Scientist: The target is a YdhG-like domain-containing protein from Micrococcales.

Target sequence: MTSTVDLYLDNLPDPWSRHTAEAVIIMIRESGALGEFIKWGSPYFSVNGRAVVKIHAAHDWIDVFFYRGSELRDPNELLGSEGKSSMRRVQIFRDQSVPDGVQDLIHQAIVHAERSGHSRDHE

Starting minibinder: MSDEEYDREYDYYYRLTRRFFREYGLPYTDNDVYILLLYIFWAGEYKPRRSIEELAREILGDRYFEAFKRYIQ

This is the structural model for those sequences.
């Protein structure tokens, strides 16, 4: 029992939800050294103080929210709905495994957050 | 709206939704709060296998769902 995100996974009552959320979190951890938090009851990931991705495990699906998702290349059309902001999400339903292309979206989101936090022309 | 503005509004409604449950004496889980927040923020763009409004009504029942819609206005 080592992190608040690991504790979140351990407390998910449904095995499918736990294993699927864990698969996404592994992809996130493999993509970069992100800060991990619980915000609004769910895992939240950041780099350089900027939000990258957050997830929520519902009973019959997992939501993976991408900050600046409207700016991501999405050839597999995984970001199926438009939000009120630039945030977009991938939904993973009980009859699915994690779709191909989610790891690429995570890599892009990390790059976008790193570029926003890398202010070399502040003036 | 910016993602930062979205997160500020999300935080406000997260607290408001939990307050609604407490003020009305309703039991709730973290997932219940999440579904109601999806109703607030994603209902028009959300294409679930079940309607998010339908799920919200299941959590609250018809009477409290109507009260909730007034509460968040």
């Amino acid at each position: 029992m080592t992190s608040t995100v690991d504790l979140y996974l351990d407390n998910l009552p449904d095995p499918w939800s736990r294993h699927t959320a864990e698969a996404v979190i592994i992809m996130i951890r493999e993509s970069g050294a992100l800060g991990e938090f619980i915000k609004w009851g769910s895992p939240y990931f950041s780099v350089n103080g900027r939000a990258v991705v957050k997830i929520h495990a519902a009973h019959d699906w997992i939501d993976v929210f991408f900050y600046r998702g409207s700016e991501l290349r999405d050839p597999n059309e995984l970001l199926g709905s438009e939000g009120k902001s630039s945030m977009r999400r991938v939904q993973i339903f009980r009859d699915q495994s994690v779709p191909d292309g989610v790891q690429d979206l995570i890599h892009q989101a990390i790059v976008h957050a790193e570029r926003s936090g890398h202010s070399r022309d502040h003036e | 709206m910016s993602d930062e503005e979205y997160d500020r509004e999300y935080d406000y409604y997260y607290r408001l939704t939990r307050r609604f449950f407490r003020e009305y004496g309703l039991p709730y889980t973290d997932n219940d709060v999440y579904i109601l927040l999806l109703y607030i923020f994603w209902a028009g763009e959300y294409k679930p296998r079940r309607s998010i409004e339908e799920l919200a009504r299941e959590i609250l029942g018809d009477r409290y769902f109507e009260a909730f819609k007034r509460y968040i206005q």

All structures and binding changes here come from computer prediction, not the lab.

Do phenylalanine in place of the binder's Tyr6 and glutamate in place of Asp30 weaken binding?

Colleague: No, they are predicted to strengthen it, and this becomes the working design. Phe6, in the first helix, rests against target Ser85 and Met87 as tyrosine does, so the hydroxyl seems dispensable. In the second helix, Asp30 only grazes target His56, whereas the longer glutamate reaches Gly41. Binder Glu9 also gains a salt bridge with target Lys84. Either mutation could be responsible.

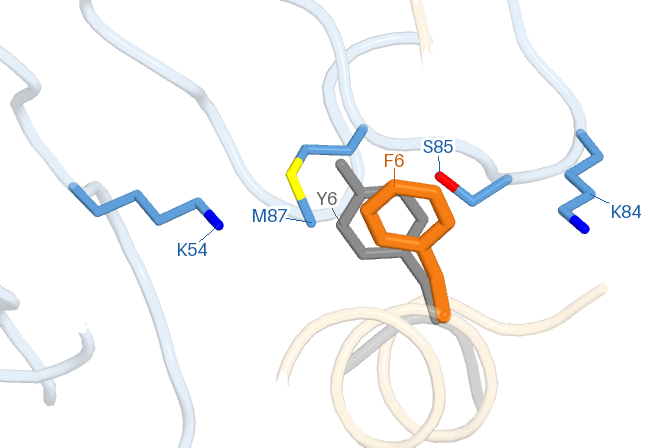
Phenylalanine (orange) in place of Tyr6 (gray), with target Lys54, Lys84, Ser85 and Met87 (blue). In every panel, a dashed line is a polar contact in that particular model; some don't hold up in repeat predictions, and the text doesn't count them.

Scientist: What are glutamate in place of Asp3 and tyrosine in place of Trp42 likely to do to binding?

Colleague: Likely diminish it. Asp3, early in the first helix, hydrogen-bonds to target Ser85, Ser86 and the backbone of Arg68, Ser86 and Met87. Glutamate trades that network for salt bridges with target Arg50 and Arg68, suggesting that length matters as well as charge. Position 42, in the second helix, touches target Phe65 with either ring.

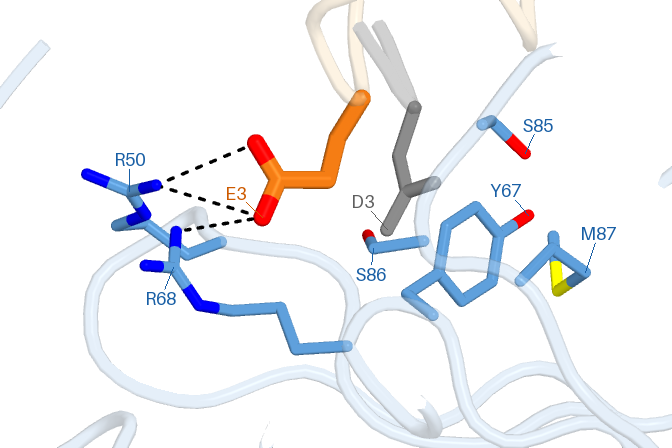
Glutamate in place of Asp3, with target Arg50, Tyr67, Arg68, Ser85, Ser86 and Met87.

Scientist: Do proline in place of Leu38 and valine in place of Ile52 disrupt association with the target?

Colleague: Yes, predicted association is severely disrupted. Leu38 only brushes target Trp61, Asp63 and Arg89, and neither proline nor either residue at 52, in the third helix, keeps a steady contact. So little direct contact is lost that I suspect the fold: proline lacks the backbone hydrogen needed in the middle of the second helix.

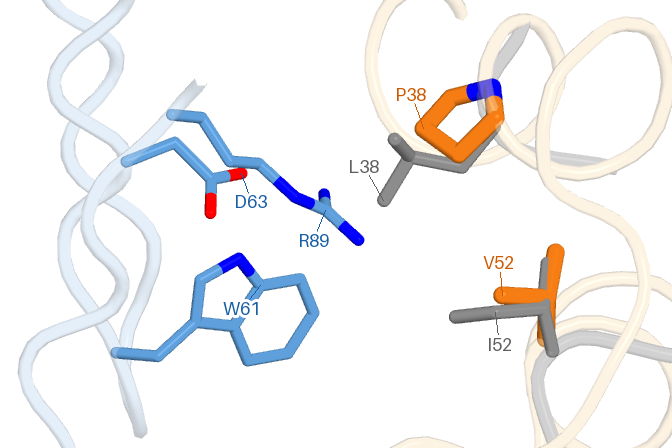
Proline in place of Leu38 and valine in place of Ile52, with target Trp61, Asp63 and Arg89.

Scientist: Do glutamine in place of Asp3 and phenylalanine in place of Tyr10 weaken binding?

Colleague: Yes, in the prediction they do. Longer and uncharged, Gln3 still lies against target Tyr67 but loses aspartate's hydrogen bonds, and binder Met1 lets go of target Lys84. Position 10, in the first helix, meets target Trp40 with or without its hydroxyl, so position 3 is the likelier cause.

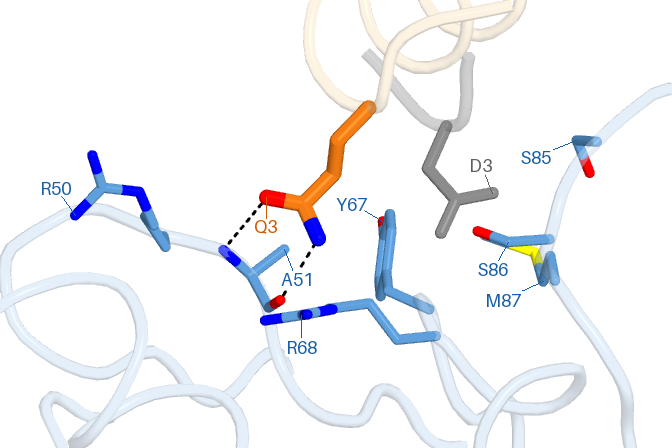
Glutamine in place of Asp3, with target residues including Tyr67, Arg68, Ser85, Ser86 and Met87.

Scientist: What would tyrosine in place of Ser2 and leucine in place of Glu9 do?

Colleague: Likely diminish binding. Near the binder's N-terminus, Ser2 skims target Ser85, and the bulky tyrosine merely skims Arg68 instead. In the first helix, uncharged Leu9 cannot keep glutamate's salt bridge with target Lys84, and binder Met1 loses that lysine too. Both losses may loosen this end of the binder.

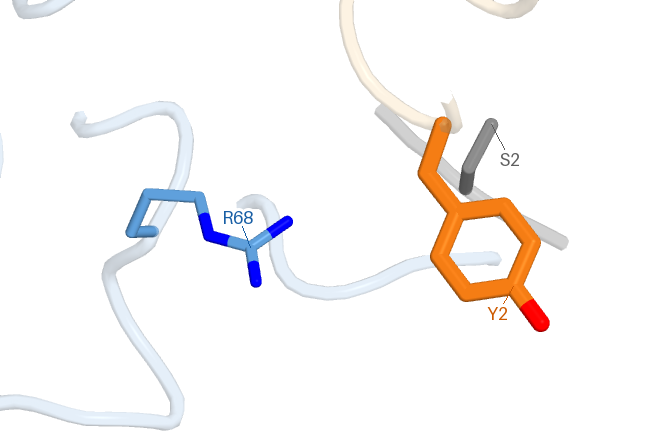
Tyrosine in place of Ser2, with target Arg68.

Scientist: Do alanine in place of Tyr14 and aspartate in place of Asn31 disrupt association?

Colleague: Yes, the predicted disruption is large, and the binder can no longer be placed reliably. Alanine removes a first-helix ring that leans on target Trp40. Asn31, in the second helix, lies loosely by target Ala57, Ala58 and His59, where a charge may be unwelcome. Without a trustworthy structure, both explanations are tentative.

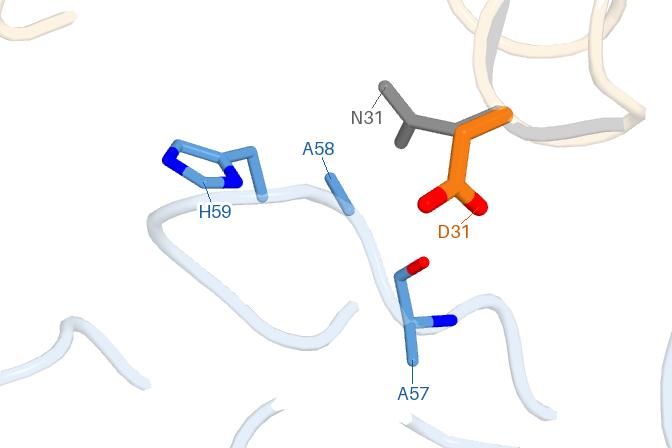
Aspartate in place of Asn31, overlaid on the working design's pose, with target Ala57, Ala58 and His59.

Scientist: Do valine in place of Leu38 and serine in place of Ile52 weaken binding?

Colleague: Yes, weaker binding is expected. Neither new residue holds a contact with the target, and binder Glu45 loses its salt bridge with target Arg89. Valine suits helices less well than leucine, and serine removes hydrophobic bulk, so the pair may undermine the binder's own packing.

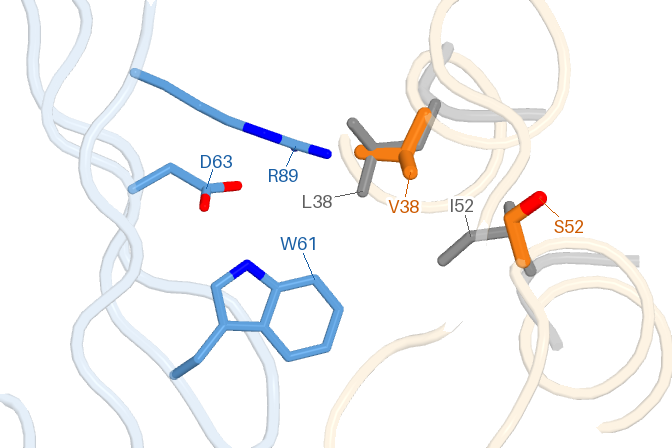
Valine in place of Leu38 and serine in place of Ile52, with target Trp61, Asp63 and Arg89.

Scientist: What are leucine in place of Met1 and histidine in place of Tyr34 likely to do?

Colleague: Likely diminish binding sharply. From the second helix, Tyr34 covers His56, Asp63 and Phe65 on the target's strands and hydrogen-bonds to Asp63. The shorter histidine keeps only His56. Leu1 hardly reaches target Lys84, losing Met1's packing and backbone hydrogen bond, and binder Asp3's network frays. Both sites may contribute.

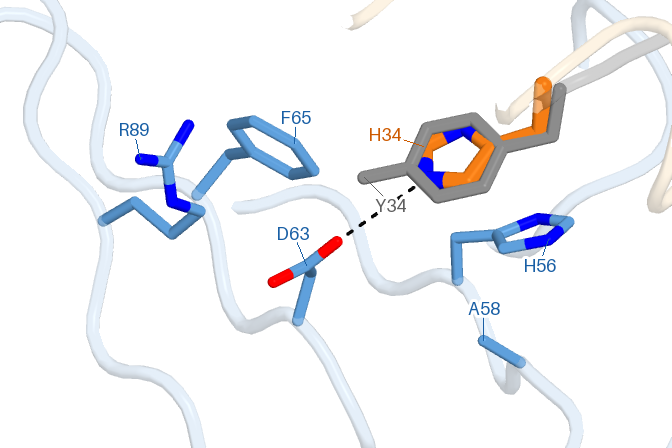
Histidine in place of Tyr34, with target His56, Ala58, Asp63, Phe65 and Arg89.

Scientist: Does asparagine in place of both Glu30 and Tyr34 disrupt association?

Colleague: Yes, the modelled association suffers. Asn30 stays against target Gly41 and adds a hydrogen bond to its backbone. Asn34 keeps target His56 and bonds to Ser42, but gives up Asp63 and Phe65. As with histidine, a smaller polar side chain seems a poor substitute for tyrosine's reach.

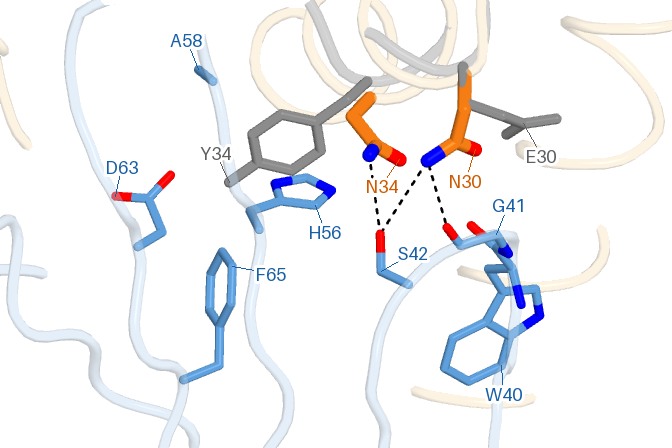
Asparagine in place of Glu30 and Tyr34, with target residues including Gly41, Ser42, His56, Asp63 and Phe65.

Scientist: Do tyrosine in place of Asp3 and threonine in place of Asp7 weaken binding?

Colleague: Yes, greatly, by prediction. Tyr3 finds target Tyr44 and Ala51 but abandons the loop around Ser86. One helical turn along, Asp7 touches target Trp40 and hydrogen-bonds to Tyr67, while threonine keeps only Trp40. Losing both carboxylates probably unseats the start of the helix.

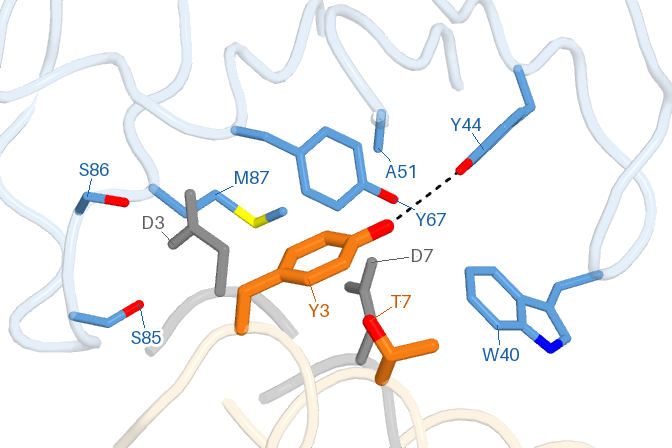
Tyrosine in place of Asp3 and threonine in place of Asp7, with target residues including Trp40, Tyr44, Ala51, Tyr67 and Ser86.

Scientist: What would glutamate in place of Asp11 and serine in place of Pro48 do?

Colleague: Likely enhance binding, so both join the working design. Glu11, in the first helix, preserves aspartate's packing and hydrogen bond with target Trp40. Ser48, in a loop, lightly touches target Gln91 and Phe93, where proline has no steady contact. Binder Tyr14 gains a hydrogen bond to target Gly41's backbone, though binder Glu9 and Glu45 lose their salt bridges. The contacts give no clear explanation.

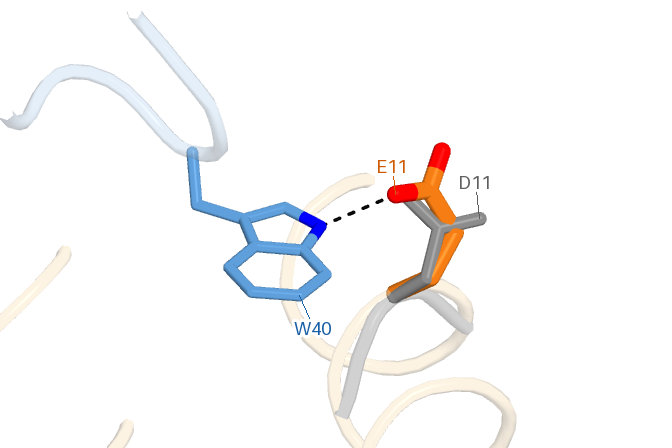
Glutamate in place of Asp11, with target Trp40.

Scientist: Do phenylalanine in place of Asn31 and tyrosine in place of Trp42 disrupt association?

Colleague: No, association is predicted to improve, and both are carried forward. Asn31 touches target Ala58 and hydrogen-bonds to His59's backbone. Phenylalanine gives up that bond but spreads across target Leu12, Pro13, Ala57, Ala58 and His59, a largely nonpolar patch suited to a ring. Tyr42 only brushes target Phe65 and Gly83. Phe31 is the more plausible source of the gain, though it isn't isolated.

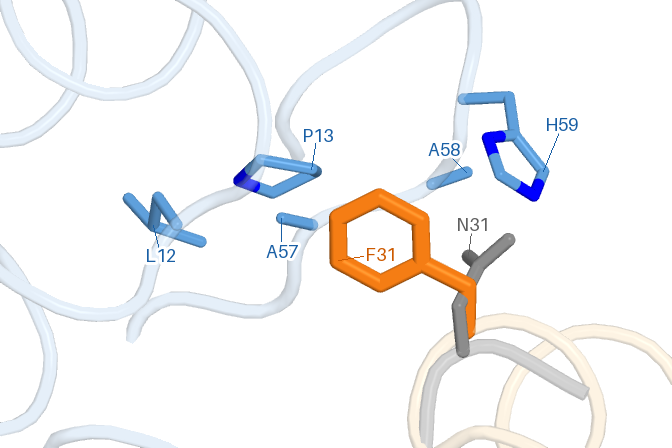
Phenylalanine in place of Asn31, with target Leu12, Pro13, Ala57, Ala58 and His59.

Scientist: Do proline in place of Leu38 and glutamine in place of Lys47 weaken binding?

Colleague: Yes, drastically in the prediction, which yields no dependable arrangement of the complex. Lys47, in a loop, makes only glancing contact with target Glu82, Arg89 and Gln91, and Leu38's contact is also slight. A proline-distorted helix is again my suspicion.

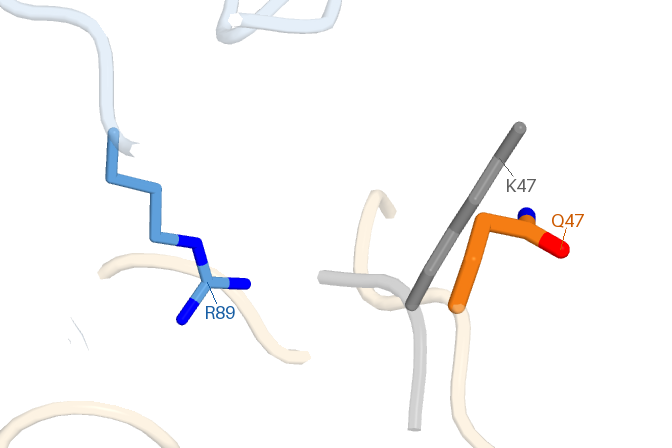
Glutamine in place of Lys47, with target Arg89.

Scientist: What are alanine in place of Met1 and tryptophan in place of Asp7 likely to do?

Colleague: Likely diminish binding severely, with the binder's placement left uncertain. In the working design, Asp7 forms a salt bridge with target Lys54 and a hydrogen bond with Tyr67. Tryptophan lacks the charge and may crowd the site, while alanine removes the side chain lying along target Lys84 and Ser85.

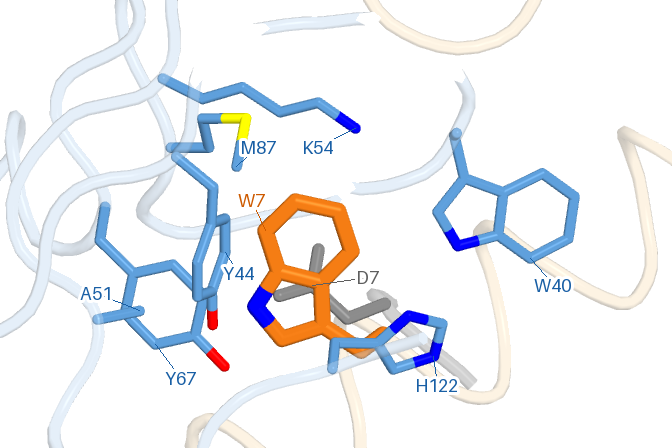
Tryptophan in place of Asp7, with target residues including Trp40, Tyr44, Lys54, Tyr67 and Met87.

Scientist: Do alanine in place of Asp3 and leucine in place of Phe31 disrupt association?

Colleague: Yes, the computed association is poorer. Ala3 touches target Tyr67 but has no side-chain group for hydrogen bonding, and binder Asp7 loses target Lys54. Leu31 keeps only target Ala58 from the patch that phenylalanine covers, so it may be too small despite being hydrophobic. Either loss could explain the decline.

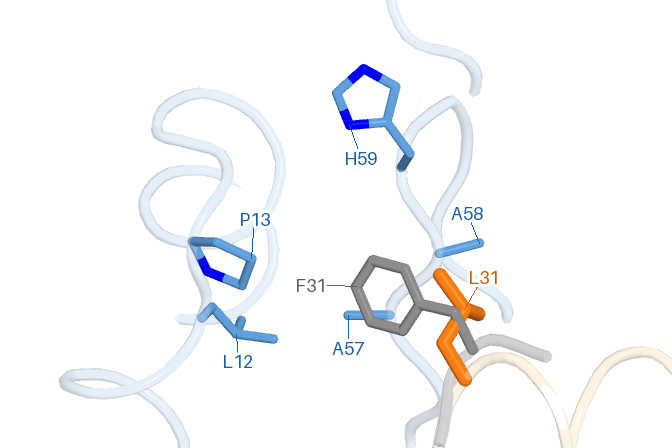
Leucine in place of Phe31, with target Leu12, Pro13, Ala57, Ala58 and His59.

Scientist: Do tyrosine in place of Phe6 and tryptophan in place of Tyr42, both starting residues, weaken binding?

Colleague: Yes, they are predicted to. Trp42 actually touches more than tyrosine does: target Phe65, Gly83, Met87, Arg88 and Arg89. But Tyr6 shifts from target Ser85 toward Lys84, and binder Asp3 loses its hydrogen bonds to target Ser85 and Arg68's backbone. The extra bulk may disturb that network more than it helps.

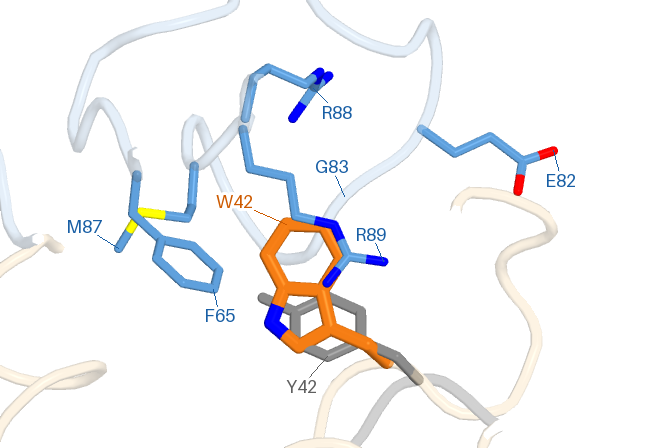
Tryptophan in place of Tyr42, with target Phe65, Glu82, Gly83, Met87, Arg88 and Arg89.

Scientist: What would threonine in place of Ser2 and lysine in place of Tyr46 do to binding?

Colleague: Likely nothing, so the working design stays. Thr2 grazes target Ser85 as serine does. Tyr46, in a loop, lies against target Trp61 and Arg89 and hydrogen-bonds to Trp61, Asp63 and Gln91, while lysine holds none of these. Binder Glu45 regains target Arg89 and binder Leu38 settles against target Trp61, which may compensate, but the contacts don't fully explain it.

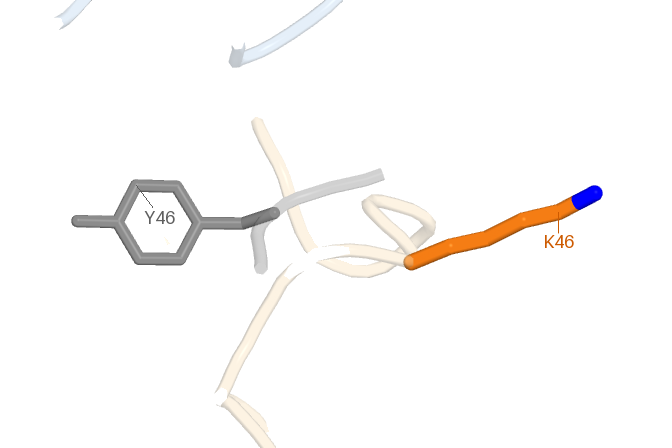
Lysine in place of Tyr46, with the earlier binder overlaid on the new pose and no target residue close enough to draw.

Scientist: Which design is best overall?

Colleague: The one carrying Phe6, Glu11, Glu30, Phe31, Tyr42 and Ser48. Its interface is modelled with confidence, and its predicted binding is far better than the starting design's.

Final sequence: MSDEEFDREYEYYYRLTRRFFREYGLPYTEFDVYILLLYIFYAGEYKSRRSIEELAREILGDRYFEAFKRYIQ

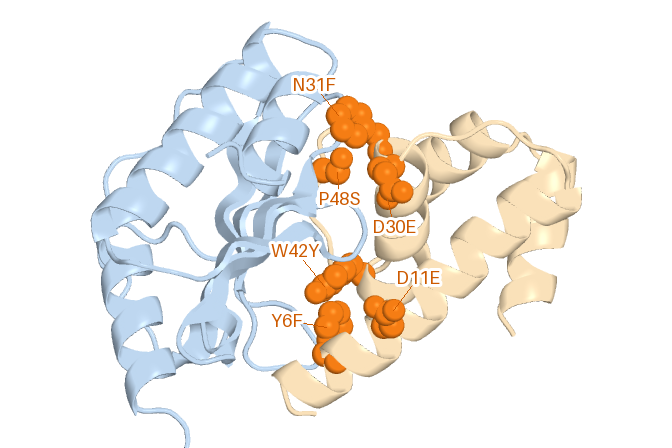
The whole final complex, with the target pale blue, the binder pale orange and side chains that differ from the start as orange spheres.

Scientist: So what does this target want from a binder?

Colleague: With the caution that mutations always come in pairs, the predictions favor short acidic side chains early in the first helix. Binder Asp3 hydrogen-bonds to the target's loops at Arg68 and Ser85 to Met87, and Asp7 engages target Lys54 and Tyr67. Binder Met1 and Phe6 add packing beside them, while Tyr10, Glu11 and Tyr14 gather around target Trp40.

In the second helix, they favor a nonpolar ring at binder position 31 for the patch around target Pro13 and Ala58, and tyrosine at 34 to reach target His56 and Asp63. Binder Ile35, Ile52 and Leu55 provide hydrophobic cover for target Trp61, and binder Arg49 pairs with target Asp95, though 35, 49 and 55 are never varied. Binder Tyr46 appears replaceable despite its contacts.

The predictions argue against replacing the binder's Asp3 or Asp7, shrinking its side chains at 14, 31 or 34, or putting proline at 38.